# Designing a minibinder against a PIN domain protein

A tryptophan on one of the target's helices marks one side of a broad site, which also takes in the edge of a strand and a cluster of polar residues. The target is a PIN domain-containing protein from Nostocaceae, and the binder has 68 residues.

Target sequence: MRVVLDVNVWVSGLLWRGVPGKIFDLAAANKITIYTSEPILADVEEILVRKKFQARINTLNTSVKELLSIIKHRSVEY

Starting binder: QSIEEQKKELEKILGDSFVITKTAKGPSKNTTKRSQKAIKKIVKDGNAFPISFRKKSSYPPEFLKFLQ

Predicted complex (target, then binder):
Amino acid sequence: MRVVLDVNVWVSGLLWRGVPGKIFDLAAANKITIYTSEPILADVEEILVRKKFQARINTLNTSVKELLSIIKHRSVEY
Amino acid sequence: QSIEEQKKELEKILGDSFVITKTAKGPSKNTTKRSQKAIKKIVKDGNAFPISFRKKSSYPPEFLKFLQ
């Protein structure tokens, strides 16, 4: 099954997991394939670099680079 | 499995927080025109289900605050 995630679903799932985390788990189990592309990744990155999200990213002990790597590992670029 | 059955299974797992439609969702404040076109292309040419939040109350509260 093929899906494509809206930018806000990516950001929400990466920073707070929640219900979007179930989508990531399905992809990790090879139950679905998440498609993305460069424009979607660029929009996600642009949001993640905003100052107001940096406190959350620091709380998670991660970085924007690592979060983008998670997207690339969890999805197929179209 | 039919496309309809696959969609119902995914909706069952994800619940009411998300919209899974045949067509790309319209623009959101965090999605550029480039990204909307890319999503539409993946839906049409990649035969993929687009997933977006059903409504603003479906977002994490902290994220919703930063959207508006």

Every structure here is computed, and the effect of each substitution is inferred from modelling rather than measured.

The starting binder pairs its second strand with the target's Arg2, Val4 and Asp6. Its first helix lies over Met1, Ile23 and Leu26 of the target, its second over Pro39, Ile40 and Tyr78, and its third against Trp16. Each mutant is built on the running best and compared with it, beginning with this design.

## 1. R34E and I51M

What happens with R34E in the binder's second helix and I51M in its second strand?

Prediction: Binding is essentially unchanged, and neither substitution is kept. Met51 covers the target's Val3, Leu5 and Ile23 as isoleucine does, though the backbone hydrogen bond to Asp6 goes. Glu34 only grazes target Pro39, where arginine rests. A flexible hydrophobic side chain seems acceptable at 51.

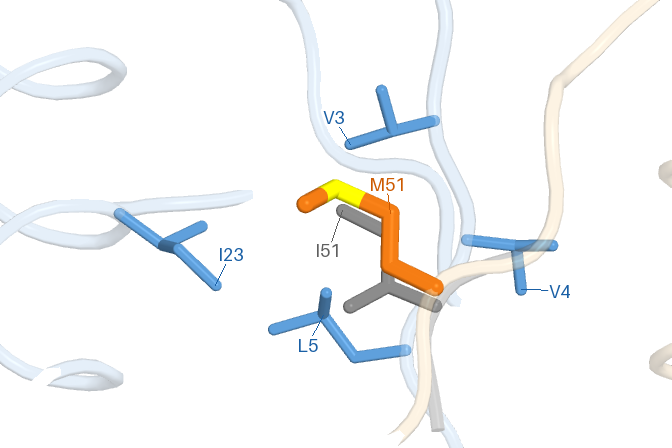
I51M beside target Val3, Val4, Leu5 and Ile23, with the old side chain gray, the new one orange and the target's residues blue. Throughout, dashed lines are the polar contacts of just the one model drawn; the description keeps to bonds found in a majority of the models.

## 2. G46N and P50Y

How does the binder fare with G46N, ending the second helix, and P50Y, in the second strand?

Prediction: The modelled interaction gets much stronger, making this the running best. Asn46 keeps glycine's backbone hydrogen bond to target Arg2, loses the one to Tyr78, and packs against Tyr35 and Tyr78. Proline hardly reaches target Val4, whereas Tyr50 lies against Val4 and Asp6 and hydrogen-bonds to the latter. Both plausibly fill unused space, and tyrosine suits a strand better than proline, but their shares cannot be separated.

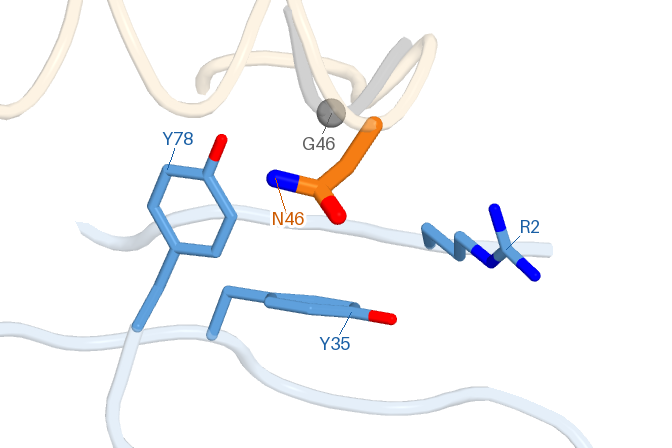
G46N with target Arg2, Tyr35 and Tyr78.

## 3. T32S and S52T

Does it matter if a loop takes T32S and the second strand S52T?

Prediction: Affinity stays about level, so the running best stands. Ser32 retains both backbone and side-chain hydrogen bonds to target Asp43, losing only threonine's packing. Thr52 touches target Asp6 just as serine does. At 32, the hydroxyl appears to matter more than the methyl.

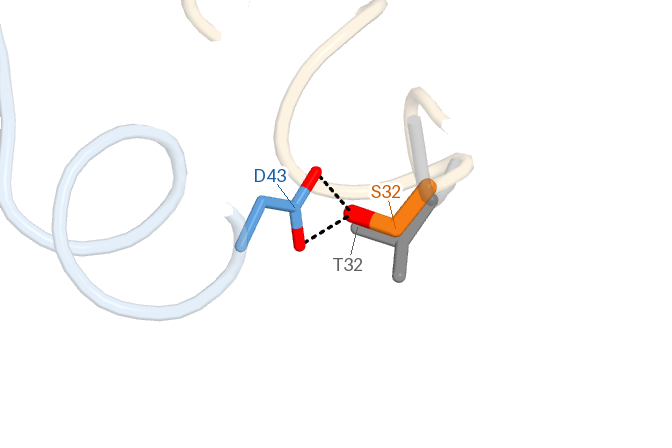
T32S with target Asp43.

## 4. F18Y and R34G

What follows from F18Y in the first strand and R34G in the second helix?

Prediction: Binding is much the same, and the mutant is set aside. Tyr18 stays on the target's Val9, Val19 and Pro20, though it leaves Ile23. Gly34 gives up most of the contact with target Pro39. Arg34 has now been replaced twice without evident cost, suggesting that it contributes little.

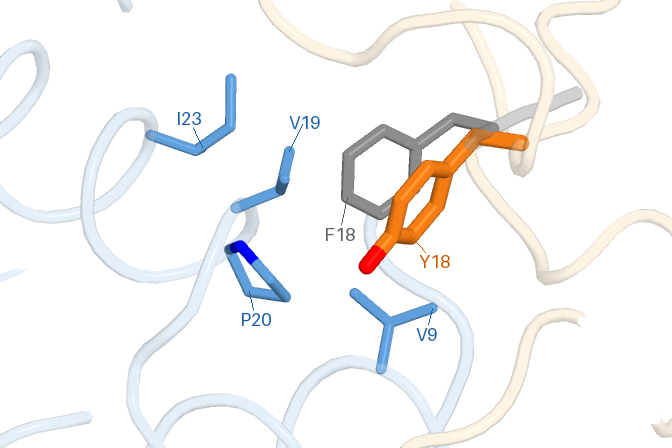
F18Y with target Val9, Val19, Pro20 and Ile23.

## 5. N30P and F53H

What do N30P in a loop and F53H in the second strand do?

Prediction: Affinity decreases. Pro30 still touches target Ile47 but cannot make asparagine's hydrogen bonds to Asn8 and Arg50. His53 remains on the target's Asn8 and Val9 and hydrogen-bonds to Ser12, but loses Pro20. Either the missing loop bonds or the more polar ring could be responsible.

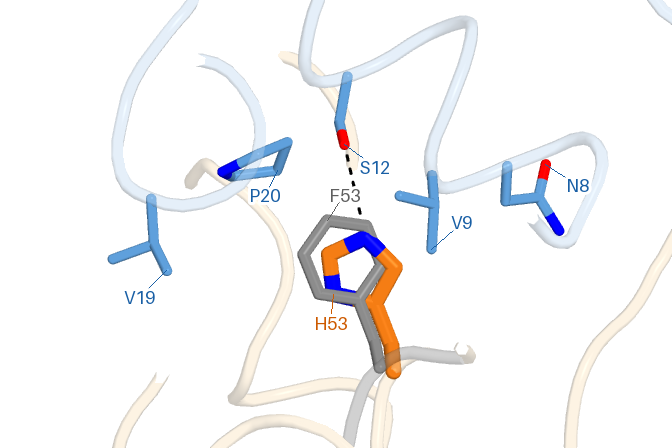
F53H with target Asn8, Val9, Ser12, Val19 and Pro20.

## 6. A48E and L67N

How does A48E, just before the second strand, work with L67N in the third helix?

Prediction: Binding is greatly reduced. Ala48 sits against the target's Arg2 and Val3; glutamate reaches Arg2, Val4 and Tyr35 instead, while binder Ile42 loses Tyr35 and Thr36. The longer side chain may crowd this corner. Position 67 hardly meets the target in either form, though losing leucine could affect the binder's own fold.

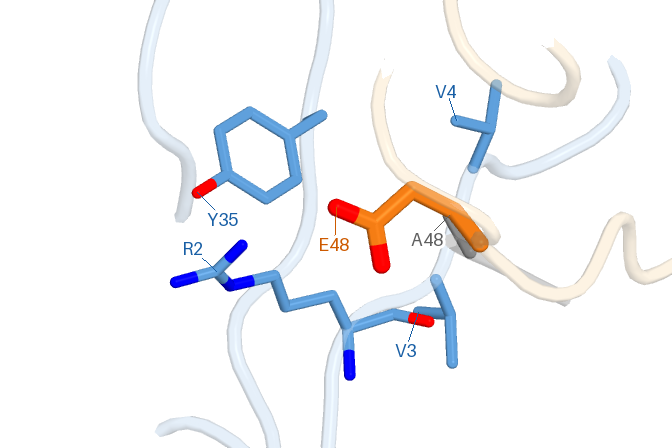
A48E with target Arg2, Val3, Val4 and Tyr35.

## 7. K29I and N46L

What comes of K29I in a loop and N46L in the second helix?

Prediction: The modelled interaction holds steady, and the running best stays. Position 29 hydrogen-bonds to target Asn8 through its backbone, which isoleucine does equally well. Leu46 reproduces asparagine's contacts with the target's Arg2, Tyr35 and Tyr78, so the amide side chain seems dispensable.

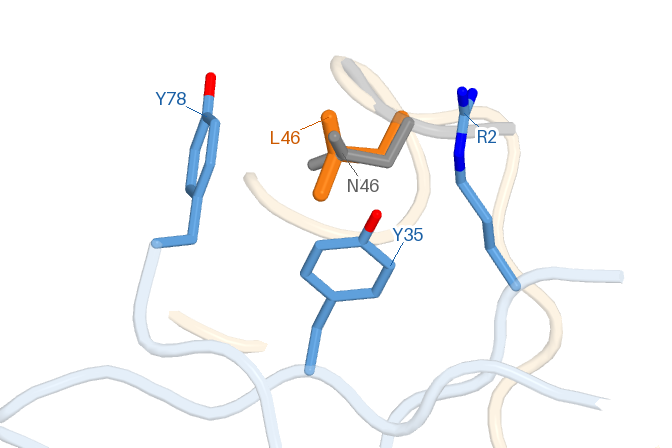
N46L with target Arg2, Tyr35 and Tyr78.

## 8. S17P and S35T

What is the effect of S17P, before the first strand, and S35T, in the second helix?

Prediction: Binding is about unchanged, and neither is adopted. Pro17 touches target Val19 as serine does. Thr35 preserves the hydrogen bonds to the target's Asp43 and Pro39 backbone, and packs a little more widely to no apparent benefit. Either small hydroxyl residue seems to serve.

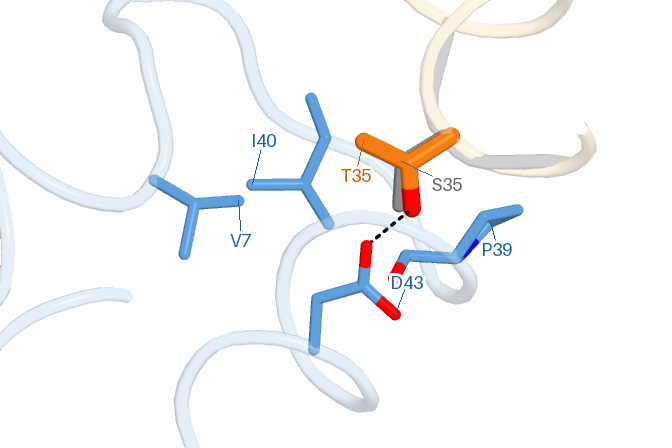
S35T with target Val7, Pro39, Ile40 and Asp43.

## 9. L14M and F18R

How does the design respond to L14M in the first helix and F18R in the first strand?

Prediction: This mutant comes out far behind. Met14 keeps target Ile23 but loses Lys22. Arg18 finds no stable contact, abandoning the target's Val9, Val19, Pro20 and Ile23. A charged side chain is a poor match for that hydrophobic patch and is the likelier cause, although methionine may contribute.

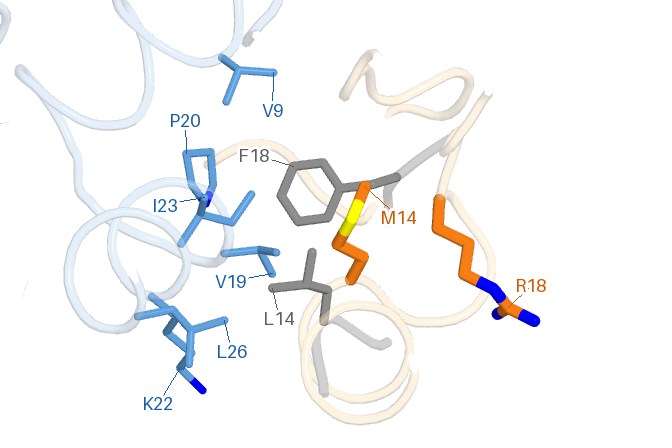
L14M and F18R with target Val9, Val19, Pro20, Lys22, Ile23 and Leu26.

## 10. N30E and S52K

What happens with N30E in a loop and S52K in the second strand?

Prediction: Affinity increases, and this becomes the running best. Glu30 loses the hydrogen bond to target Arg50, but keeps the one to Asn8, stays on Ile47 and now packs against Asn8 too. Lys52 touches target Asp6 like serine, offering an opposite charge but no modelled salt bridge. Binder Ser28 gains a backbone hydrogen bond to target Asp6 and contact with Asn8, so the pair may seat the loop better.

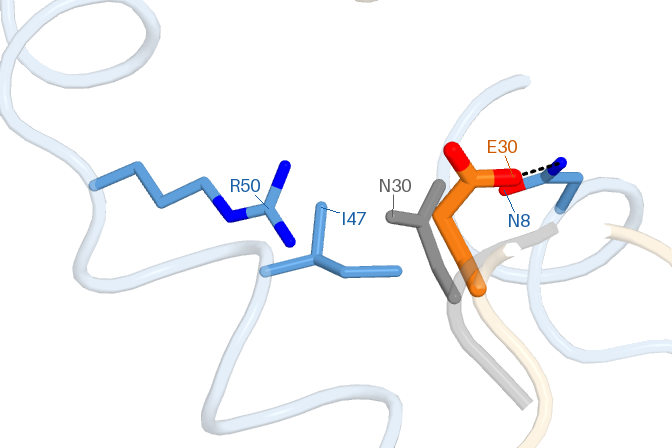
N30E with target Asn8, Ile47 and Arg50.

## 11. D45F and A48L

What do D45F in the second helix and A48L in the following loop bring?

Prediction: The modelled interaction gets weaker. Asp45 packs against and hydrogen-bonds to target Tyr78, whereas phenylalanine has no lasting contact. Leu48 trades the target's Val3 for Tyr35, which binder Ile42 again loses. That echoes A48E and suggests crowding, though the lost hydrogen bond could also explain the result.

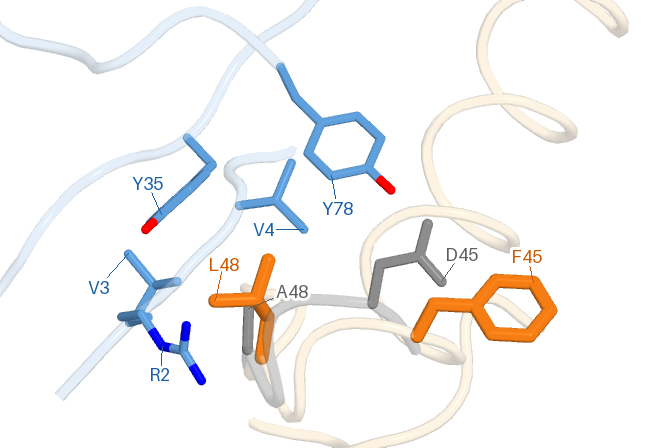
A48L and D45F with target Arg2, Val3, Val4, Tyr35 and Tyr78.

## 12. Q6L and S17V

How do Q6L in the first helix and S17V in the next loop fare?

Prediction: Binding is reduced. Leu6 rests on target Met1 as glutamine does, and Val17 meets target Val19 more fully than serine. Elsewhere, binder Ile13 loses target Leu26 and binder Pro60 loses target Trp16. The contacts at the substituted positions do not explain the decline.

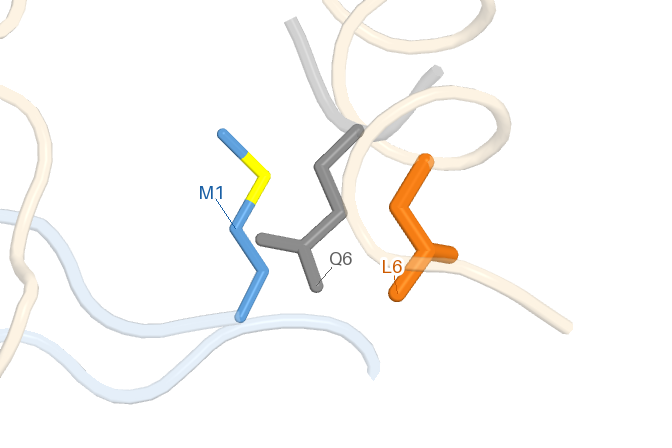
Q6L with target Met1.

## 13. A38D and Y50W

What results from A38D in the second helix and Y50W in the second strand?

Prediction: Affinity decreases sharply. Asp38 keeps alanine's contact with target Pro39 and adds a hydrogen bond to Ser37, while Trp50 repeats tyrosine's contacts with the target's Val4 and Asp6. However, binder Ser28 loses its backbone bond to target Asp6 and its contact with Asn8. The larger ring might disturb the loop, or the new charge might be costly to bury.

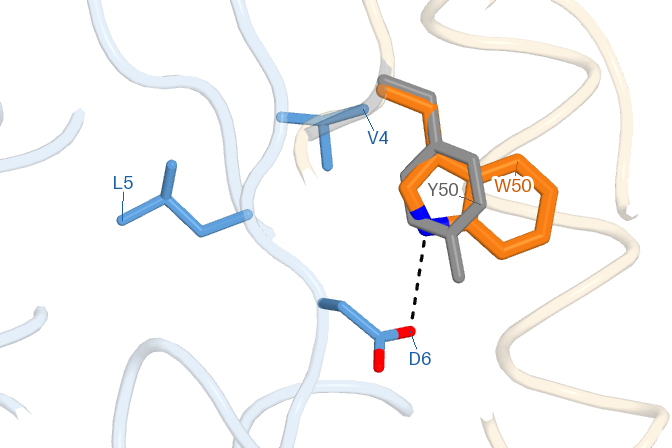
Y50W with target Val4, Leu5 and Asp6.

## 14. E30W and T31Y

What happens when neighboring loop positions take E30W and T31Y?

Prediction: The mutant comes out behind. Trp30 lies against the target's Val7, Ile47 and Arg50 but gives up Asn8. Tyr31 exchanges threonine's hydrogen bond to target Asp6 for bonds to the Leu5 and Val7 backbone, plus broad packing. Binder Ser28 also loses a bond to target Asp6. Extra surface apparently fails to replace the original polar network.

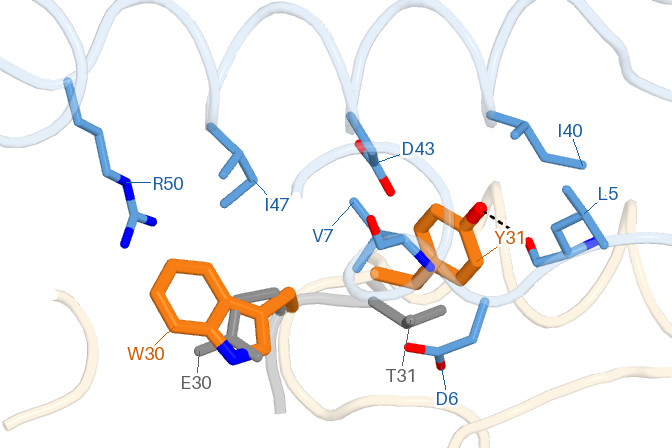
T31Y and E30W with target Leu5, Asp6, Val7, Ile40, Asp43, Ile47 and Arg50.

## 15. L14F and I51Q

What is the effect of L14F in the first helix and I51Q in the second strand?

Prediction: Binding is greatly reduced. The mutant cannot be placed reliably on the target, so its contacts are unknown. In the running best, Leu14 and Ile51 both meet target Ile23, with Ile51 also covering Val3 and Leu5. A polar amide in this hydrophobic cluster, a bulky ring beside it, or both could disrupt the fit.

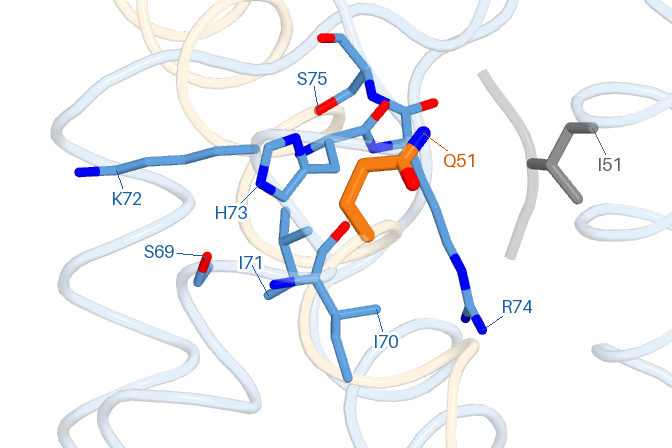
I51Q, with the mutant laid onto the earlier design's pose and target residues Ser69 through Ser75 drawn.

## 16. E30Y and A48D

How do two loop substitutions, E30Y and A48D, perform together?

Prediction: The modelled interaction weakens. Tyr30 stays on target Ile47 and hydrogen-bonds to Arg50, but loses Asn8. Asp48 keeps alanine's contacts and adds a salt bridge to target Arg2, yet the pair still falls short. Proline, tryptophan and tyrosine at 30 all forfeit the Asn8 bond in weaker mutants, suggesting that it matters.

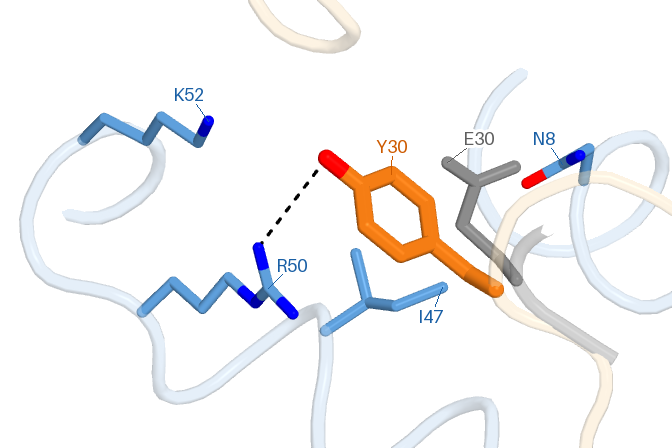
E30Y with target Asn8, Ile47, Arg50 and Lys52.

## 17. L14G and N46R

What follows from L14G in the first helix and N46R in the second?

Prediction: Affinity decreases. Gly14 surrenders the target's Lys22 and Ile23, only brushing Val19, and glycine tends to destabilize helices. Arg46 keeps asparagine's contacts and hydrogen-bonds to target Tyr35, but brings positive charge close to Arg2. Lost packing and repulsion are both plausible causes.

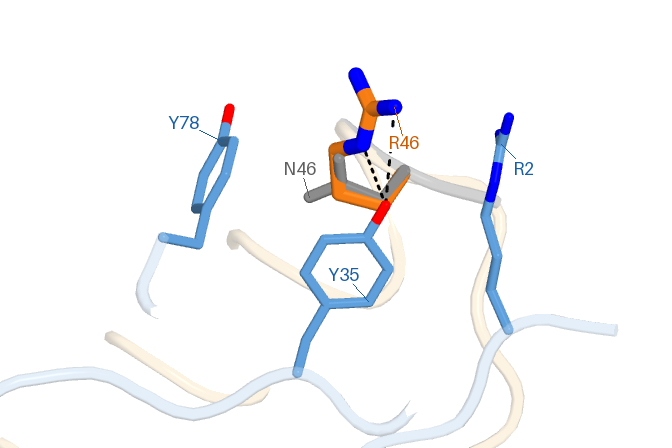
N46R with target Arg2, Tyr35 and Tyr78.

## 18. I13V and I51W

What do I13V in the first helix and I51W in the second strand do?

Prediction: Binding is reduced. The shorter Val13 touches target Lys22 instead of Leu26. Trp51 retains isoleucine's packing and strand pairing and also reaches target Ile32. Contacts shift along the binder's first helix, hinting that the ring is too large, though its effect is not isolated.

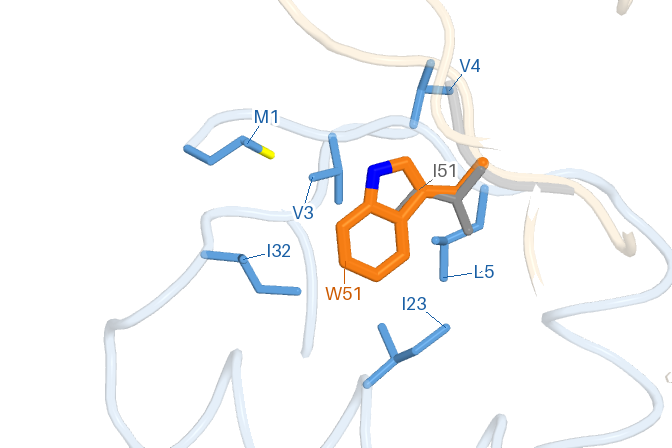
I51W with target Met1, Val3, Val4, Leu5, Ile23 and Ile32.

## 19. K7L and F49Y

How does the binder fare with K7L in the first helix and F49Y in the second strand?

Prediction: Binding is improved, and both substitutions are kept. Lys7 has no consistent target contact, whereas leucine settles against Met1. Tyr49 also meets target Met1 while preserving the backbone pairing with Arg2 and Val4, and binder Gln6 gains a hydrogen bond to the Met1 backbone. Together they probably enclose the methionine more fully.

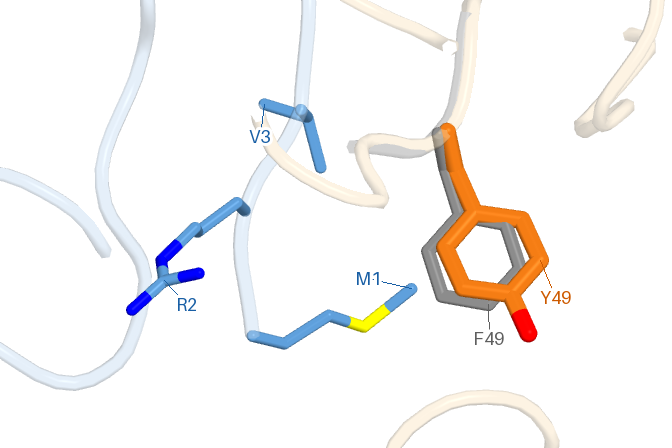
F49Y with target Met1, Arg2 and Val3.

## What this target wants

The best design overall carries K7L, N30E, G46N, F49Y, P50Y and S52K. Its predicted binding is far stronger than that of the starting binder, and its interface is modelled with confidence.

Final binder: QSIEEQLKELEKILGDSFVITKTAKGPSKETTKRSQKAIKKIVKDNNAYYIKFRKKSSYPPEFLKFLQ

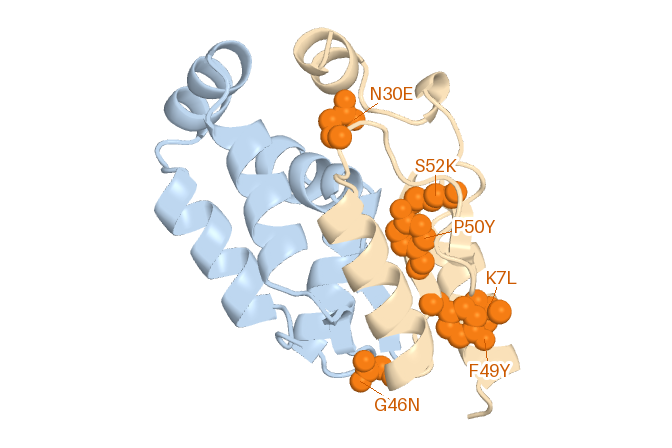
The whole final complex, with the target pale blue, the binder pale orange and the side chains that differ from the start as orange spheres.

The predictions favor a binder strand paired with the target's Arg2, Val4 and Asp6, carrying tyrosines at 49 and 50 and a medium-sized hydrophobic residue at 51. They also favor leucine at binder positions 7 and 14, against target Met1 and Ile23, and an aromatic ring at 18 over Val9, Val19 and Pro20. Near the target's Tyr35 and Tyr78, the preferred binder residues are aspartate at 45, asparagine or leucine at 46, and alanine at 48.

The target's polar cluster appears to want hydrogen-bonding partners: binder Ser28, Thr31 and Tyr50 for Asp6, Glu30 for Asn8, and small hydroxyl residues at 32 and 35 for Asp43. Binder Lys52 accompanies Glu30 in the favored design. Binder Glu62, Phe63 and Phe66 cover target Trp16, but their importance is untested.

The predictions argue against charged or polar replacements at binder positions 18 and 51, bulky rings at 30 and 31, tryptophan at 50 or 51, and anything larger than alanine at 48. Because substitutions come in pairs, each of these preferences remains an inference.